# Side-chain replacements in an antibody Fv modelled against a fatty-acid-CoA ligase

The target was a long-chain-fatty-acid-CoA ligase from Streptomyces ipomoeae, represented by a sequence that may be a single domain. The site comprised an exposed strand with its neighbouring helices and loops.

Target sequence: MVEGYPMAPLEIEQAIAAHPDVAAALVFGVPDADTGERAIALVEPEPGRRIDPAALLDHLSGRLGAYKHPSEIAVVEKLPVLSSGKLGRQRLAAEYTSSHTG

Starting Fv: VH: QVQLVQSGAEVKKPGSSVKVSCKASGGSFRNSIISWVRQAPGQGLEWMGGIIPIRGTTNYAQKFQGRVTITADESTSTAYMELSSLRSEDTAVYYCARAISYYYSGPADVWGQGTTVTVSS VL: QSVLTQPPSVSEAPRQRVTISCSGSSSNFELTLRNWYQQLPGKAPKLLIYYASSRASGVSDRFSGSKSGTSASLAISGLQSEDEADYYCAAQGIFKPGWVFGGGTQLTVL

A model of the two together, with the target as the first chain:
């Protein structure tokens, strides 16, 4: 049995977006066998900036407890526009989960 | 300084299986992603699947689902790829490649030297 | 999902500049930014460019990457005979696991 803290996508998004090379972040939770839920982060770089993944992880170490860190960060050109808050994240999570089962 | 050293070339008959090893040295193995990519003669690169050693989590390309098994042994820093029910179309060079961290989607920054598998009747 | 598309071959004279294109899906969140690999004859691929424009350690500044929309480009300046190789663009699927490779571009230096 895994007792996890509720995943707080907005808190994680804000911590990532505080990085000077990040324009915006979008975080959603997916099921995880070990912790119950794990966070996936999509990161949009500031125009003309480069994302250094190691620097981004160091940045988060100073702002988030270890259990709040995203389990995966993907650098994308542009974040998707969500049609609604919680429902939009649930749709992304479902799409991710169905694709990663094979 | 990270190196991936693969097992030697193999000649196999149709219907058999092959298991290729990939030993990592000079860097972190357990927190990385180890992927397998093959290249048939005169063809491009084709991703087969990968594993996150610390978690044992695997993902396979749909084309190979059911025929490929990828495993990792943390104590020896070695990943394995086994491909079953071999056919002549499986003749290729098989590469392992590492992405440095499972925490973020990164490139394959280190590649093994490749293992030639020849399937002939 | 769309395949990454590269020209099958390009050629250019020594000391000149060549660009290799890579076109992909219009959906920006389905694939990560492009990486570029060089494969010399008989050798394993070697990372040149990651996240569209960052140069891998030890890679000459004659190699550069850029992006525009769903397309990426690899540029090689000051062409040398040693640059004759196959070049692959690649990305990772966000919702479909694994790496996606372009078909490769064979560069000939005349």
């Amino acid at each position: 049995m895994v007792e996890g803290y509720p995943m707080a996508p907005l808190e994680i998004e804000q911590a990532i977006a505080a990085h000077p090379d990040v324009a915006a972040a979008l975080v959603f939770g997916v099921p995880d066998a070990d912790t119950g839920e794990r966070a996936i982060a999509l990161v949009e770089p500031e125009p003309g900036r480069r994302i250094d993944p190691a620097a981004l992880l160091d940045h988060l170490s100073g702002r988030l407890g270890a259990y709040k860190h995203p389990s995966e960060i993907a650098v994308v050109e542009k974040l998707p526009v969500l049609s609604s808050g919680k429902l939009g994240r649930q749709r992304l999570a479902a799409e991710y989960t169905s694709s990663h089962t094979g | 300084q990270v190196q991936l050293v693969q097992s030697g070339a193999e000649v196999k008959k149709p219907g058999s299986s092959v298991k290729v090893s990939c030993k990592a040295s000079g860097g972190s193995f357990r927190n990385s992603i180890i992927s397998w990519v093959r290249q048939a003669p005169g063809q491009g690169l084709e991703w087969m699947g990968g594993i996150i050693p610390i978690r044992g989590t695997t993902n396979y390309a749909q084309k190979f689902q059911g025929r490929v098994t990828i495993t990792a042994d943390e104590s020896t820093s070695t990943a394995y790829m086994e491909l079953s029910s071999l056919r002549s179309e499986d003749t290729a060079v098989y590469y392992c490649a590492r992405a440095i961290s499972y925490y973020y989607s990164g490139p394959a920054d280190v590649w093994g030297q490749g293992t030639t598998v020849t399937v002939s009747s | 999902q769309s395949v990454l598309t590269q020209p099958p071959s390009v050629s250019e004279a020594p000391r000149q500049r060549v660009t290799i294109s890579c076109s992909g899906s219009s959906s920006n969140f389905e694939l990560t930014l492009r990486n570029w690999y060089q494969q010399l004859p008989g050798k394993a691929p070697k990372l040149l460019i990651y996240y569209a424009s960052s140069r891998a350690s030890g890679v000459s500044d004659r190699f550069s990457g850029s992006k525009s929309g769903t397309s990426a480009s690899l540029a090689i300046s000051g062409l040398q005979s040693e640059d004759e190789a196959d070049y692959y663009c690649a990305a990772q699927g966000i919702f479909k696991p694994g790496w996606v490779f372009g078909g490769g571009t064979q560069l000939t230096v005349l």

All structures and effects described here were computed from models of the interface, and none was measured. Numbering ran sequentially along each chain. Binder residues are labelled heavy-chain or light-chain, and all others belong to the target.

Initially, heavy-chain CDR-H3 made backbone hydrogen bonds with Ile73, while light-chain CDR-L1 lay along Val75 to Glu77 and CDR-L3 reached the helix bearing Leu92 to Ser99. Each variant was made from, and compared with, the best design so far, the incumbent.

## Heavy-chain Pro53 to Ile; light-chain Phe29 to Met and Ile94 to Pro

Scoring of this variant placed it below the incumbent. Light-chain Phe29 had rested on Pro80 and light-chain Ile94 on Val76, whereas heavy-chain Pro53 had no stable contact. No reliable pose emerged, but losing an aromatic ring and constraining CDR-L3 with proline may have disturbed the nonpolar packing.

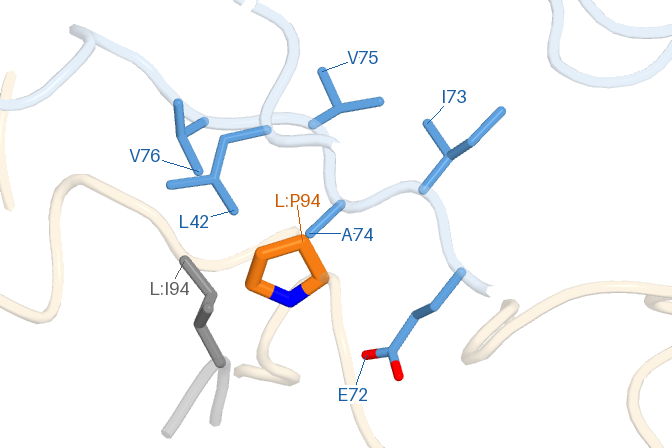
Light-chain Ile94 to Pro, overlaid on the incumbent's pose near Ala74 to Val76, with the old side chain gray, the new one orange and target residues blue. Dashes in these pictures mark polar contacts in a single prediction; the text counts only contacts that most of the models share.

## Heavy-chain Tyr104 to Lys; light-chain Thr32 to Ser and Ile94 to His

The predicted effect of these replacements was much weaker binding. Heavy-chain Tyr104 had covered Pro53, Leu57 and Ile73, a nonpolar patch ill suited to a charged lysine. Histidine also brought polarity to the Val76 contact, while light-chain Thr32 had only grazed Ala74 and Val75. The variant could not be placed with confidence.

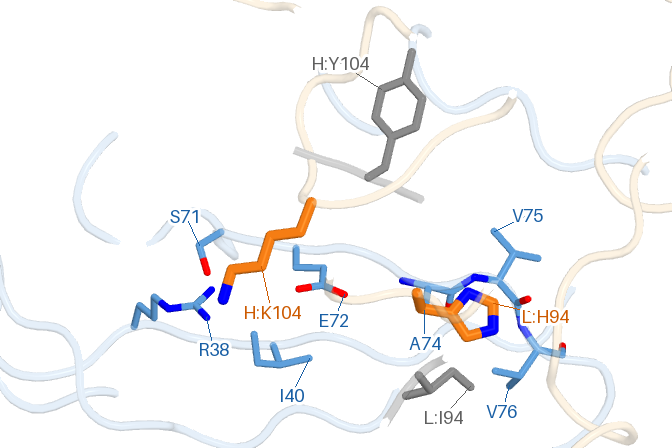
Light-chain Ile94 to His and heavy-chain Tyr104 to Lys, overlaid on the incumbent's pose near Glu72 and Ala74 to Val76.

## Light-chain Leu31 to Met and Ile94 to Glu

In this model, the pair appeared to leave the Fv far worse at binding. Both original residues had met Val76, although light-chain Leu31 did so only marginally. The new pose was uncertain, but a carboxylate against valine would plausibly be costly to desolvate.

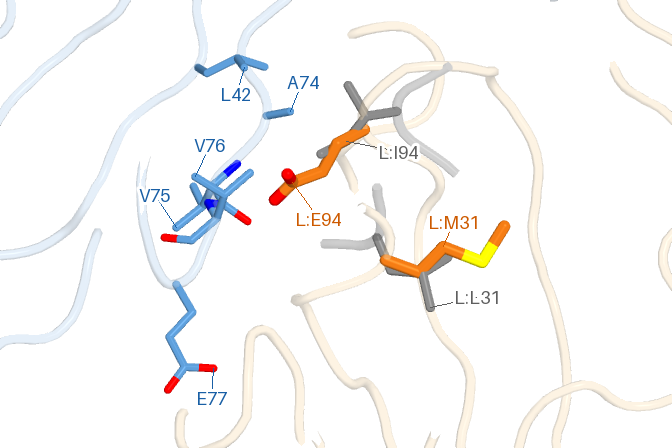
Light-chain Ile94 to Glu and Leu31 to Met, overlaid on the incumbent's pose beside Ala74 to Glu77.

## Light-chain Phe29 to Met, Ser54 to Gln and Pro97 to Met

This combination scored below the incumbent and gave no dependable pose. Light-chain Phe29 had lain against Pro80 and light-chain Pro97 against Ser99 and His100, while light-chain Ser54 scarcely reached Arg50. Exchanging rigid rings for flexible methionines may have loosened these contacts.

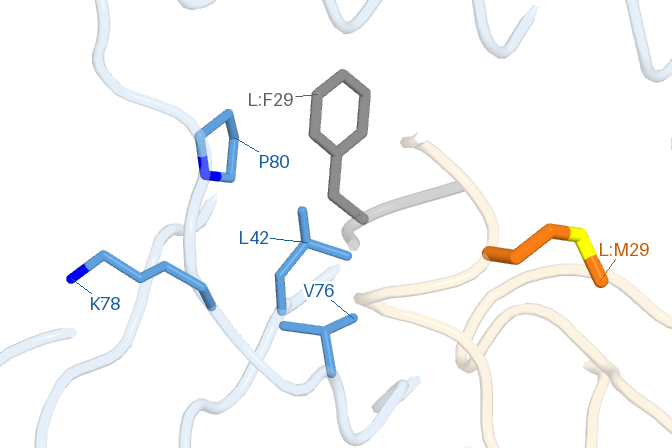
Light-chain Phe29 to Met, overlaid on the incumbent's pose near Leu42, Val76 and Pro80.

## Light-chain Asn28 to Ser, Ser53 to Met and Ile94 to Pro

Binding was predicted to become much weaker. Light-chain Asn28 had packed against Lys78, light-chain Ser53 had shared a hydrogen bond with Arg50 involving the backbone, and light-chain Ile94 had covered Val76. Proline at that last position again accompanied a loss, but the unresolved pose and the other replacements left its share unknown.

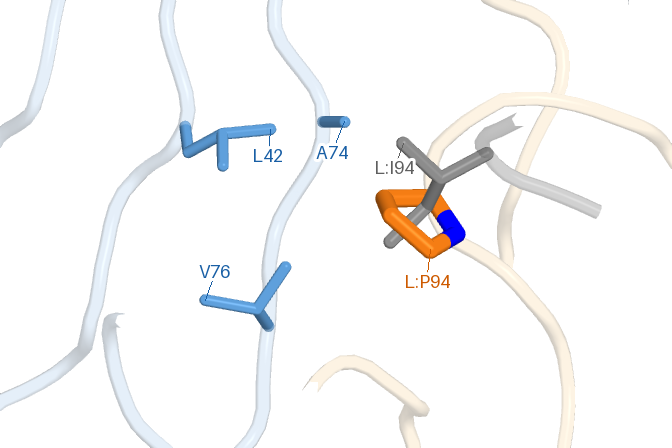
Light-chain Ile94 to Pro, shown with Leu42, Ala74 and Val76.

## Light-chain Ser53 to Val and Phe95 to Asn

The modelled Fv appeared far worse at binding and found no convincing pose. Light-chain Phe95 had lain across Leu92, Glu95 and Tyr96, with a backbone hydrogen bond to Ser99. A small, polar asparagine would probably cover this helix poorly, and valine may have disturbed the hydrogen bond to Arg50.

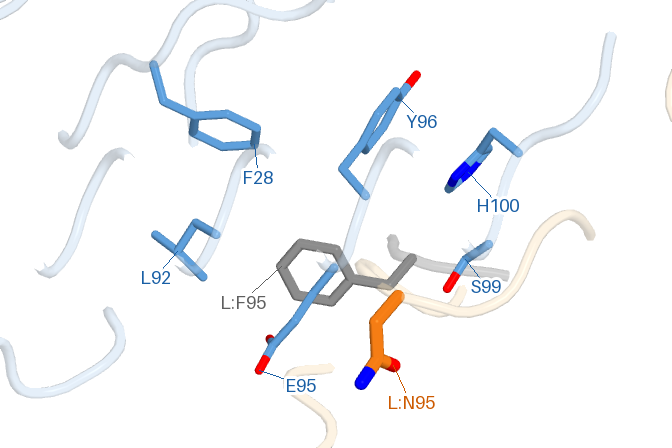
Light-chain Phe95 to Asn, shown with Phe28, Leu92, Glu95 and Tyr96.

## Heavy-chain Asn59 to Gln; light-chain Asn28 to Glu and Ser53 to Glu

Scoring placed this variant well below the incumbent. Heavy-chain Asn59 had no lasting contact, but the light-chain positions had adjoined Lys78 and Arg50, where glutamates might seem complementary. No trustworthy pose supported such pairing, and repulsion from nearby Glu77 was one possible cost.

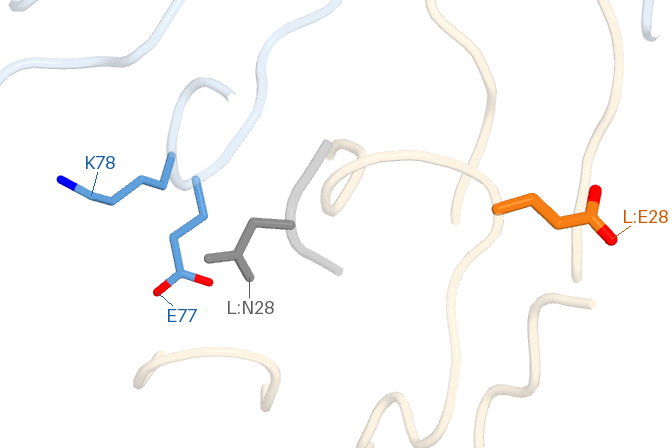
Light-chain Asn28 to Glu, overlaid on the incumbent's pose beside Glu77 and Lys78.

## Heavy-chain Tyr103 to Glu; light-chain Tyr51 to Asn and Ser54 to Arg

The expected result was much weaker binding, with the pose undetermined. Heavy-chain Tyr103 had paired with the Ile73 backbone, light-chain Tyr51 had packed against Pro53, and light-chain Ser54 had brushed Arg50. The replacements removed aromatic surface and may have set like charges near Glu72 and Arg50.

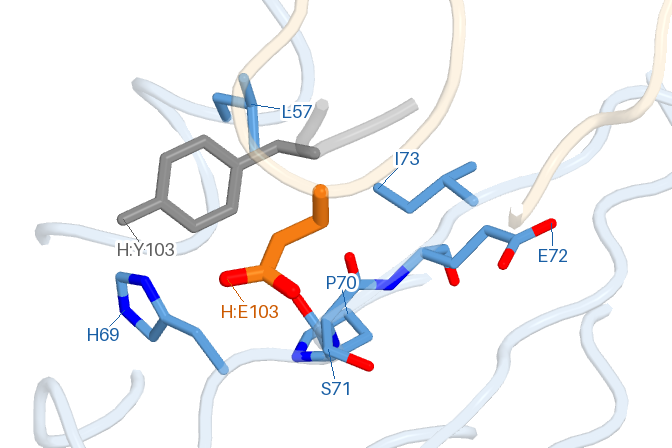
Heavy-chain Tyr103 to Glu, overlaid on the incumbent's pose near Leu57, Glu72 and Ile73.

## Heavy-chain Tyr104 to Gln and Ser105 to Leu

In the model, these replacements left the Fv far worse at binding, with no credible placement. Glutamine offered less nonpolar surface for Pro53, Leu57 and Ile73 than tyrosine had. Leucine may also have crowded the backbone pairing between heavy-chain Ser105 and Ile73.

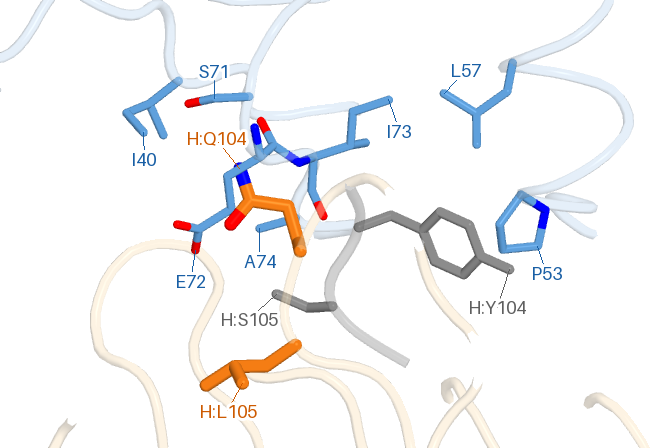
Heavy-chain Tyr104 to Gln and Ser105 to Leu, overlaid on the incumbent's pose near Pro53, Leu57 and Ile73.

## Heavy-chain Tyr102 to Val; light-chain Leu33 to Asn and Ser53 to Thr

The computed score fell below the incumbent's, and the pose was unreliable. Light-chain Leu33 had spanned Val75 to Glu77 and bonded to the Val75 backbone, so asparagine probably sacrificed nonpolar packing. Heavy-chain Tyr102 had only skimmed Ser71 and Glu72, and threonine preserved a hydroxyl at the position facing Arg50.

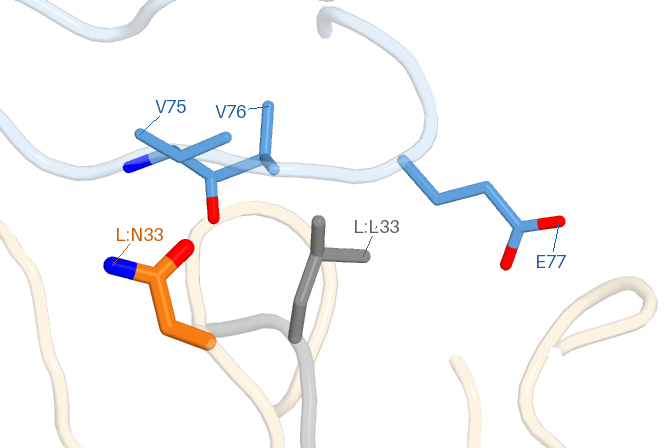
Light-chain Leu33 to Asn, overlaid on the incumbent's pose beside Val75 to Glu77.

## Heavy-chain Tyr104 to Ile and Ser105 to Asn; light-chain Phe95 to Leu

The predicted effect was much stronger binding, and this variant became the incumbent. Heavy-chain Ile104 left the patch its tyrosine had covered, packing instead against Glu72 and Ala74 and pairing with the Ile73 backbone. Heavy-chain Asn105 gave up serine's bond to Ile73, but met Ala74 and hydrogen-bonded to the Val75 backbone. Light-chain Leu95 kept Glu95 and reached Phe28, relinquishing Leu92, Tyr96 and Ser99.

Elsewhere, heavy-chain Tyr102 settled on Leu57, and heavy-chain Arg55 packed against Arg38 and formed a salt bridge with Glu72. The backbone bonds of heavy-chain Tyr103 and light-chain Leu33 were lost. CDR-H3 thus seemed to have slid along the target strand, whose extended geometry may suit a β-branched isoleucine, although no replacement could be credited alone.

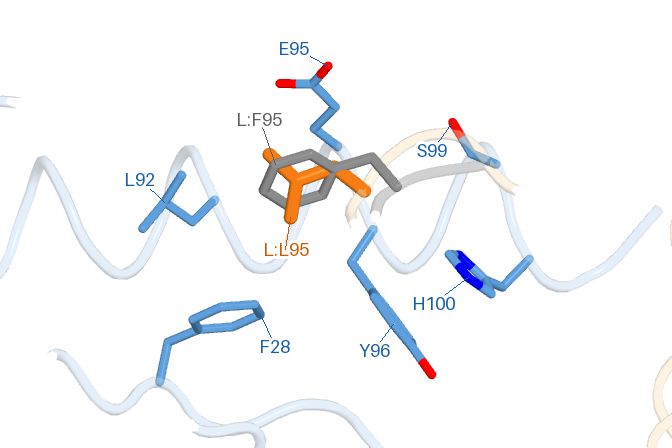
Light-chain Phe95 to Leu, shown with Phe28, Leu92, Glu95 and Tyr96.

## Heavy-chain Arg55 to Ile and Thr58 to Leu; light-chain Leu33 to Met

The Fv appeared far worse at binding in this model. Heavy-chain Ile55 lost both the Glu72 salt bridge and the Arg38 packing, and heavy-chain Leu58 lost a faint contact with Thr101 and Gly102. Light-chain Met33 retained Val75 to Glu77 and added Pro45, while heavy-chain Tyr103 gained Leu57 and light-chain Tyr50 gained Pro53. The extra packing did not compensate, suggesting that the arginine was valuable despite the like charge of Arg38.

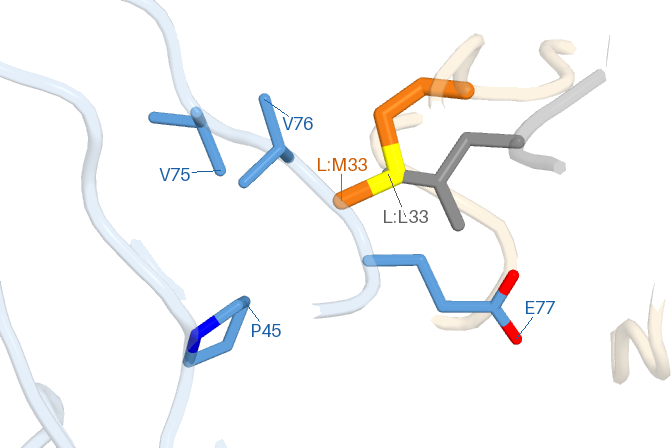
Light-chain Leu33 to Met, shown with Pro45 and Val75 to Glu77.

## Heavy-chain Ile104 to Gly and Asn105 to Ser; light-chain Leu95 to Phe

Scoring put this variant far below the incumbent. Light-chain Phe95 added Leu92 and Tyr96 to leucine's contacts, but neither new heavy-chain residue held the target. The pose shifted, and heavy-chain Arg55 lost Arg38 and Glu72, while heavy-chain Tyr102 lost a backbone bond to Ile73. Glycine, flexible and without a side chain, probably helped to unseat CDR-H3.

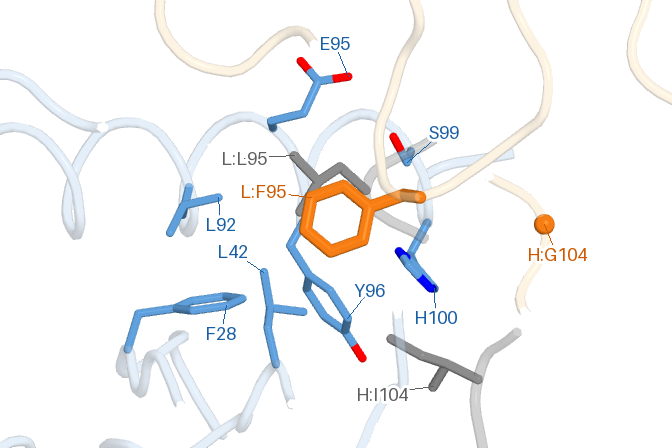
Light-chain Leu95 to Phe and heavy-chain Ile104 to Gly, shown with Phe28, Leu92, Glu95 and Tyr96.

## Heavy-chain Asn105 to Ser; light-chain Leu95 to Phe and Pro97 to Met

Predicted binding became much weaker, and no firm pose was found. Serine removed the amide that had reached the Val75 backbone, phenylalanine added bulk by Phe28, and methionine displaced the proline against Ser99 and His100. Retaining heavy-chain Ile104 was therefore insufficient in this setting.

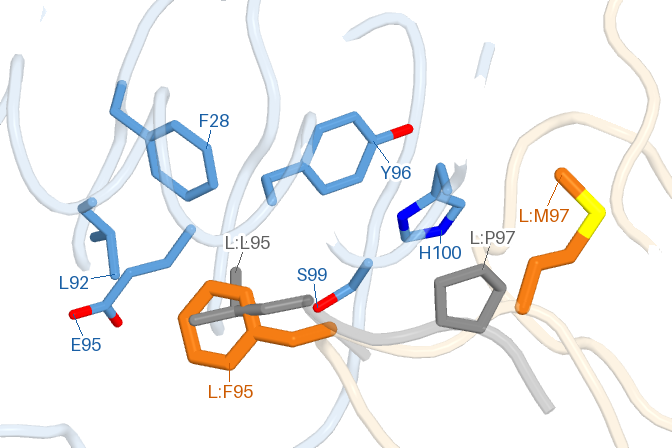
Light-chain Leu95 to Phe and Pro97 to Met, shown with Phe28, Glu95, Ser99 and His100.

## Heavy-chain Gly56 to Asn; light-chain Tyr51 to His

In this model, the pair appeared to leave the Fv better at binding, and both replacements were carried forward. Light-chain His51 packed against Val75, as the tyrosine had in the incumbent, and heavy-chain position 56, in CDR-H2, made no persistent contact before or after. The contacts did not explain the gain.

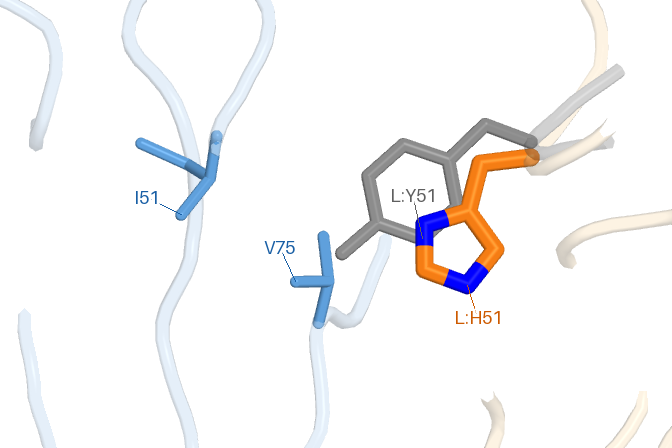
Light-chain Tyr51 to His, shown with Ile51 and Val75.

## Heavy-chain Tyr103 to Asn and Ile104 to Trp

This variant scored far below the incumbent. Heavy-chain Asn103 abandoned Pro53 and Val75 and merely grazed Glu72 and Ile73. Heavy-chain Trp104 only brushed Glu72 and His100, losing isoleucine's packing and backbone pairing along the strand. Heavy-chain Tyr102 and Asn105 lost their hydrogen bonds and heavy-chain Thr57 left Thr101, although light-chain Ile94 gained Val76. Tryptophan may have been too bulky for this arrangement.

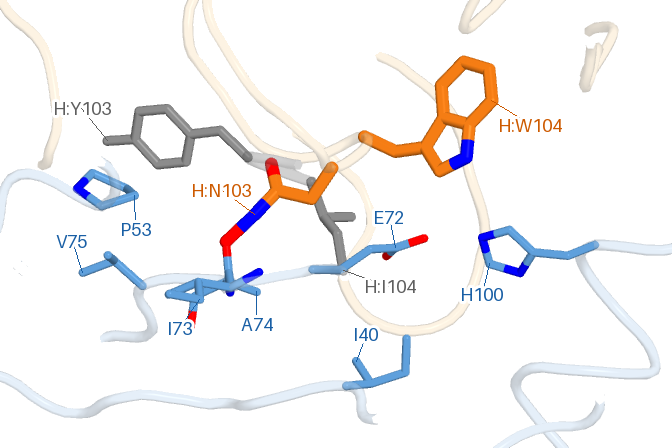
Heavy-chain Ile104 to Trp and Tyr103 to Asn, shown with Pro53, Glu72 to Val75 and His100.

## Heavy-chain Tyr102 to Asn, Tyr103 to Leu and Ile104 to Leu

The computed effect was weaker binding. The backbone bonds to Ile73 survived, but heavy-chain Asn102 lost Pro53 and Leu57, and heavy-chain Leu103 kept Pro53 without Val75. Heavy-chain Leu104 retained Glu72 and Ala74, trading its Ile73 packing for Tyr96. Backbone pairing thus seemed to need the surrounding side-chain coverage for its full benefit.

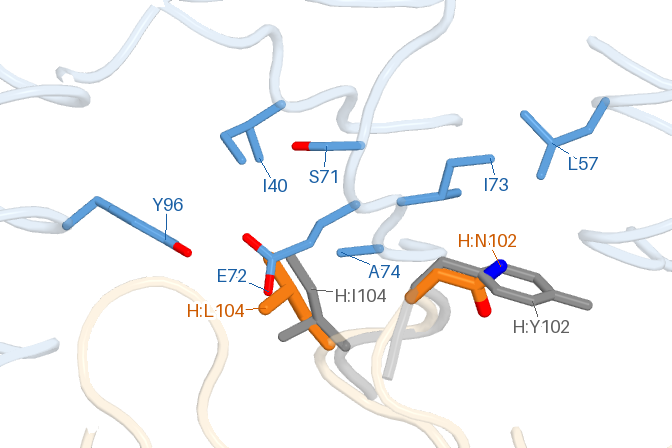
Heavy-chain Ile104 to Leu and Tyr102 to Asn, shown with Leu57, Glu72 to Ala74 and Tyr96.

## The resulting design

The best design carried heavy-chain Gly56 to Asn, Tyr104 to Ile and Ser105 to Asn, with light-chain Tyr51 to His and Phe95 to Leu. Its interface was confidently modelled, and it was predicted to bind far better than the starting Fv.

Final Fv: VH: QVQLVQSGAEVKKPGSSVKVSCKASGGSFRNSIISWVRQAPGQGLEWMGGIIPIRNTTNYAQKFQGRVTITADESTSTAYMELSSLRSEDTAVYYCARAISYYINGPADVWGQGTTVTVSS VL: QSVLTQPPSVSEAPRQRVTISCSGSSSNFELTLRNWYQQLPGKAPKLLIYHASSRASGVSDRFSGSKSGTSASLAISGLQSEDEADYYCAAQGILKPGWVFGGGTQLTVL

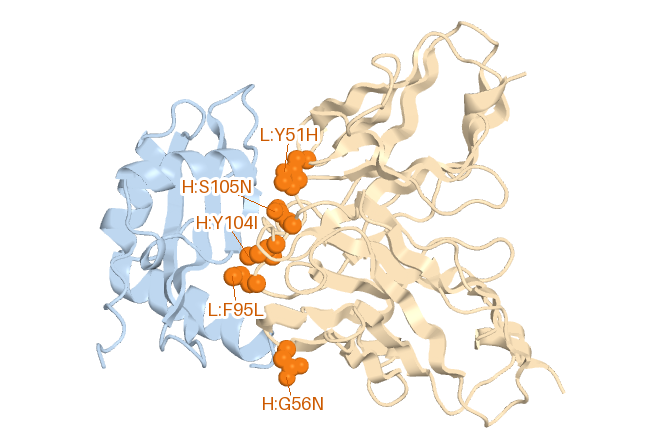
The final complex, with the target pale blue, the binder pale orange and side chains that differ from the start as orange spheres.

## What the target wants from a binder

Since replacements were always combined, preferences at single positions remained inferences. The predictions favoured a CDR-H3 fitted closely to the strand from Glu72 to Val75. Heavy-chain Tyr102 and Ile104 paired with the Ile73 backbone, heavy-chain Asn105 bonded to the Val75 backbone, and heavy-chain Tyr102 and Tyr103 together covered Pro53, Leu57 and Val75. This region appeared to want aromatic rings, then a medium-sized aliphatic residue, then an amide, with heavy-chain Arg55 pairing with Glu72 alongside.

The models also favoured nonpolar light-chain side chains: Phe29 on Leu42, Val76 and Pro80, Leu33 along Val75 to Glu77, Ile94 on Ala74, Leu95 on Phe28 and Glu95, and Pro97 on Ser99 and His100. Light-chain His51 rested on Val75, and light-chain Lys67 formed a salt bridge with Glu77.

The predictions disfavoured variants that put polar or charged groups at the nonpolar contacts, proline at light-chain position 94, or glycine or tryptophan at heavy-chain position 104. Additional peripheral packing did not make up for losing the hold on the strand or the salt bridge to Glu72.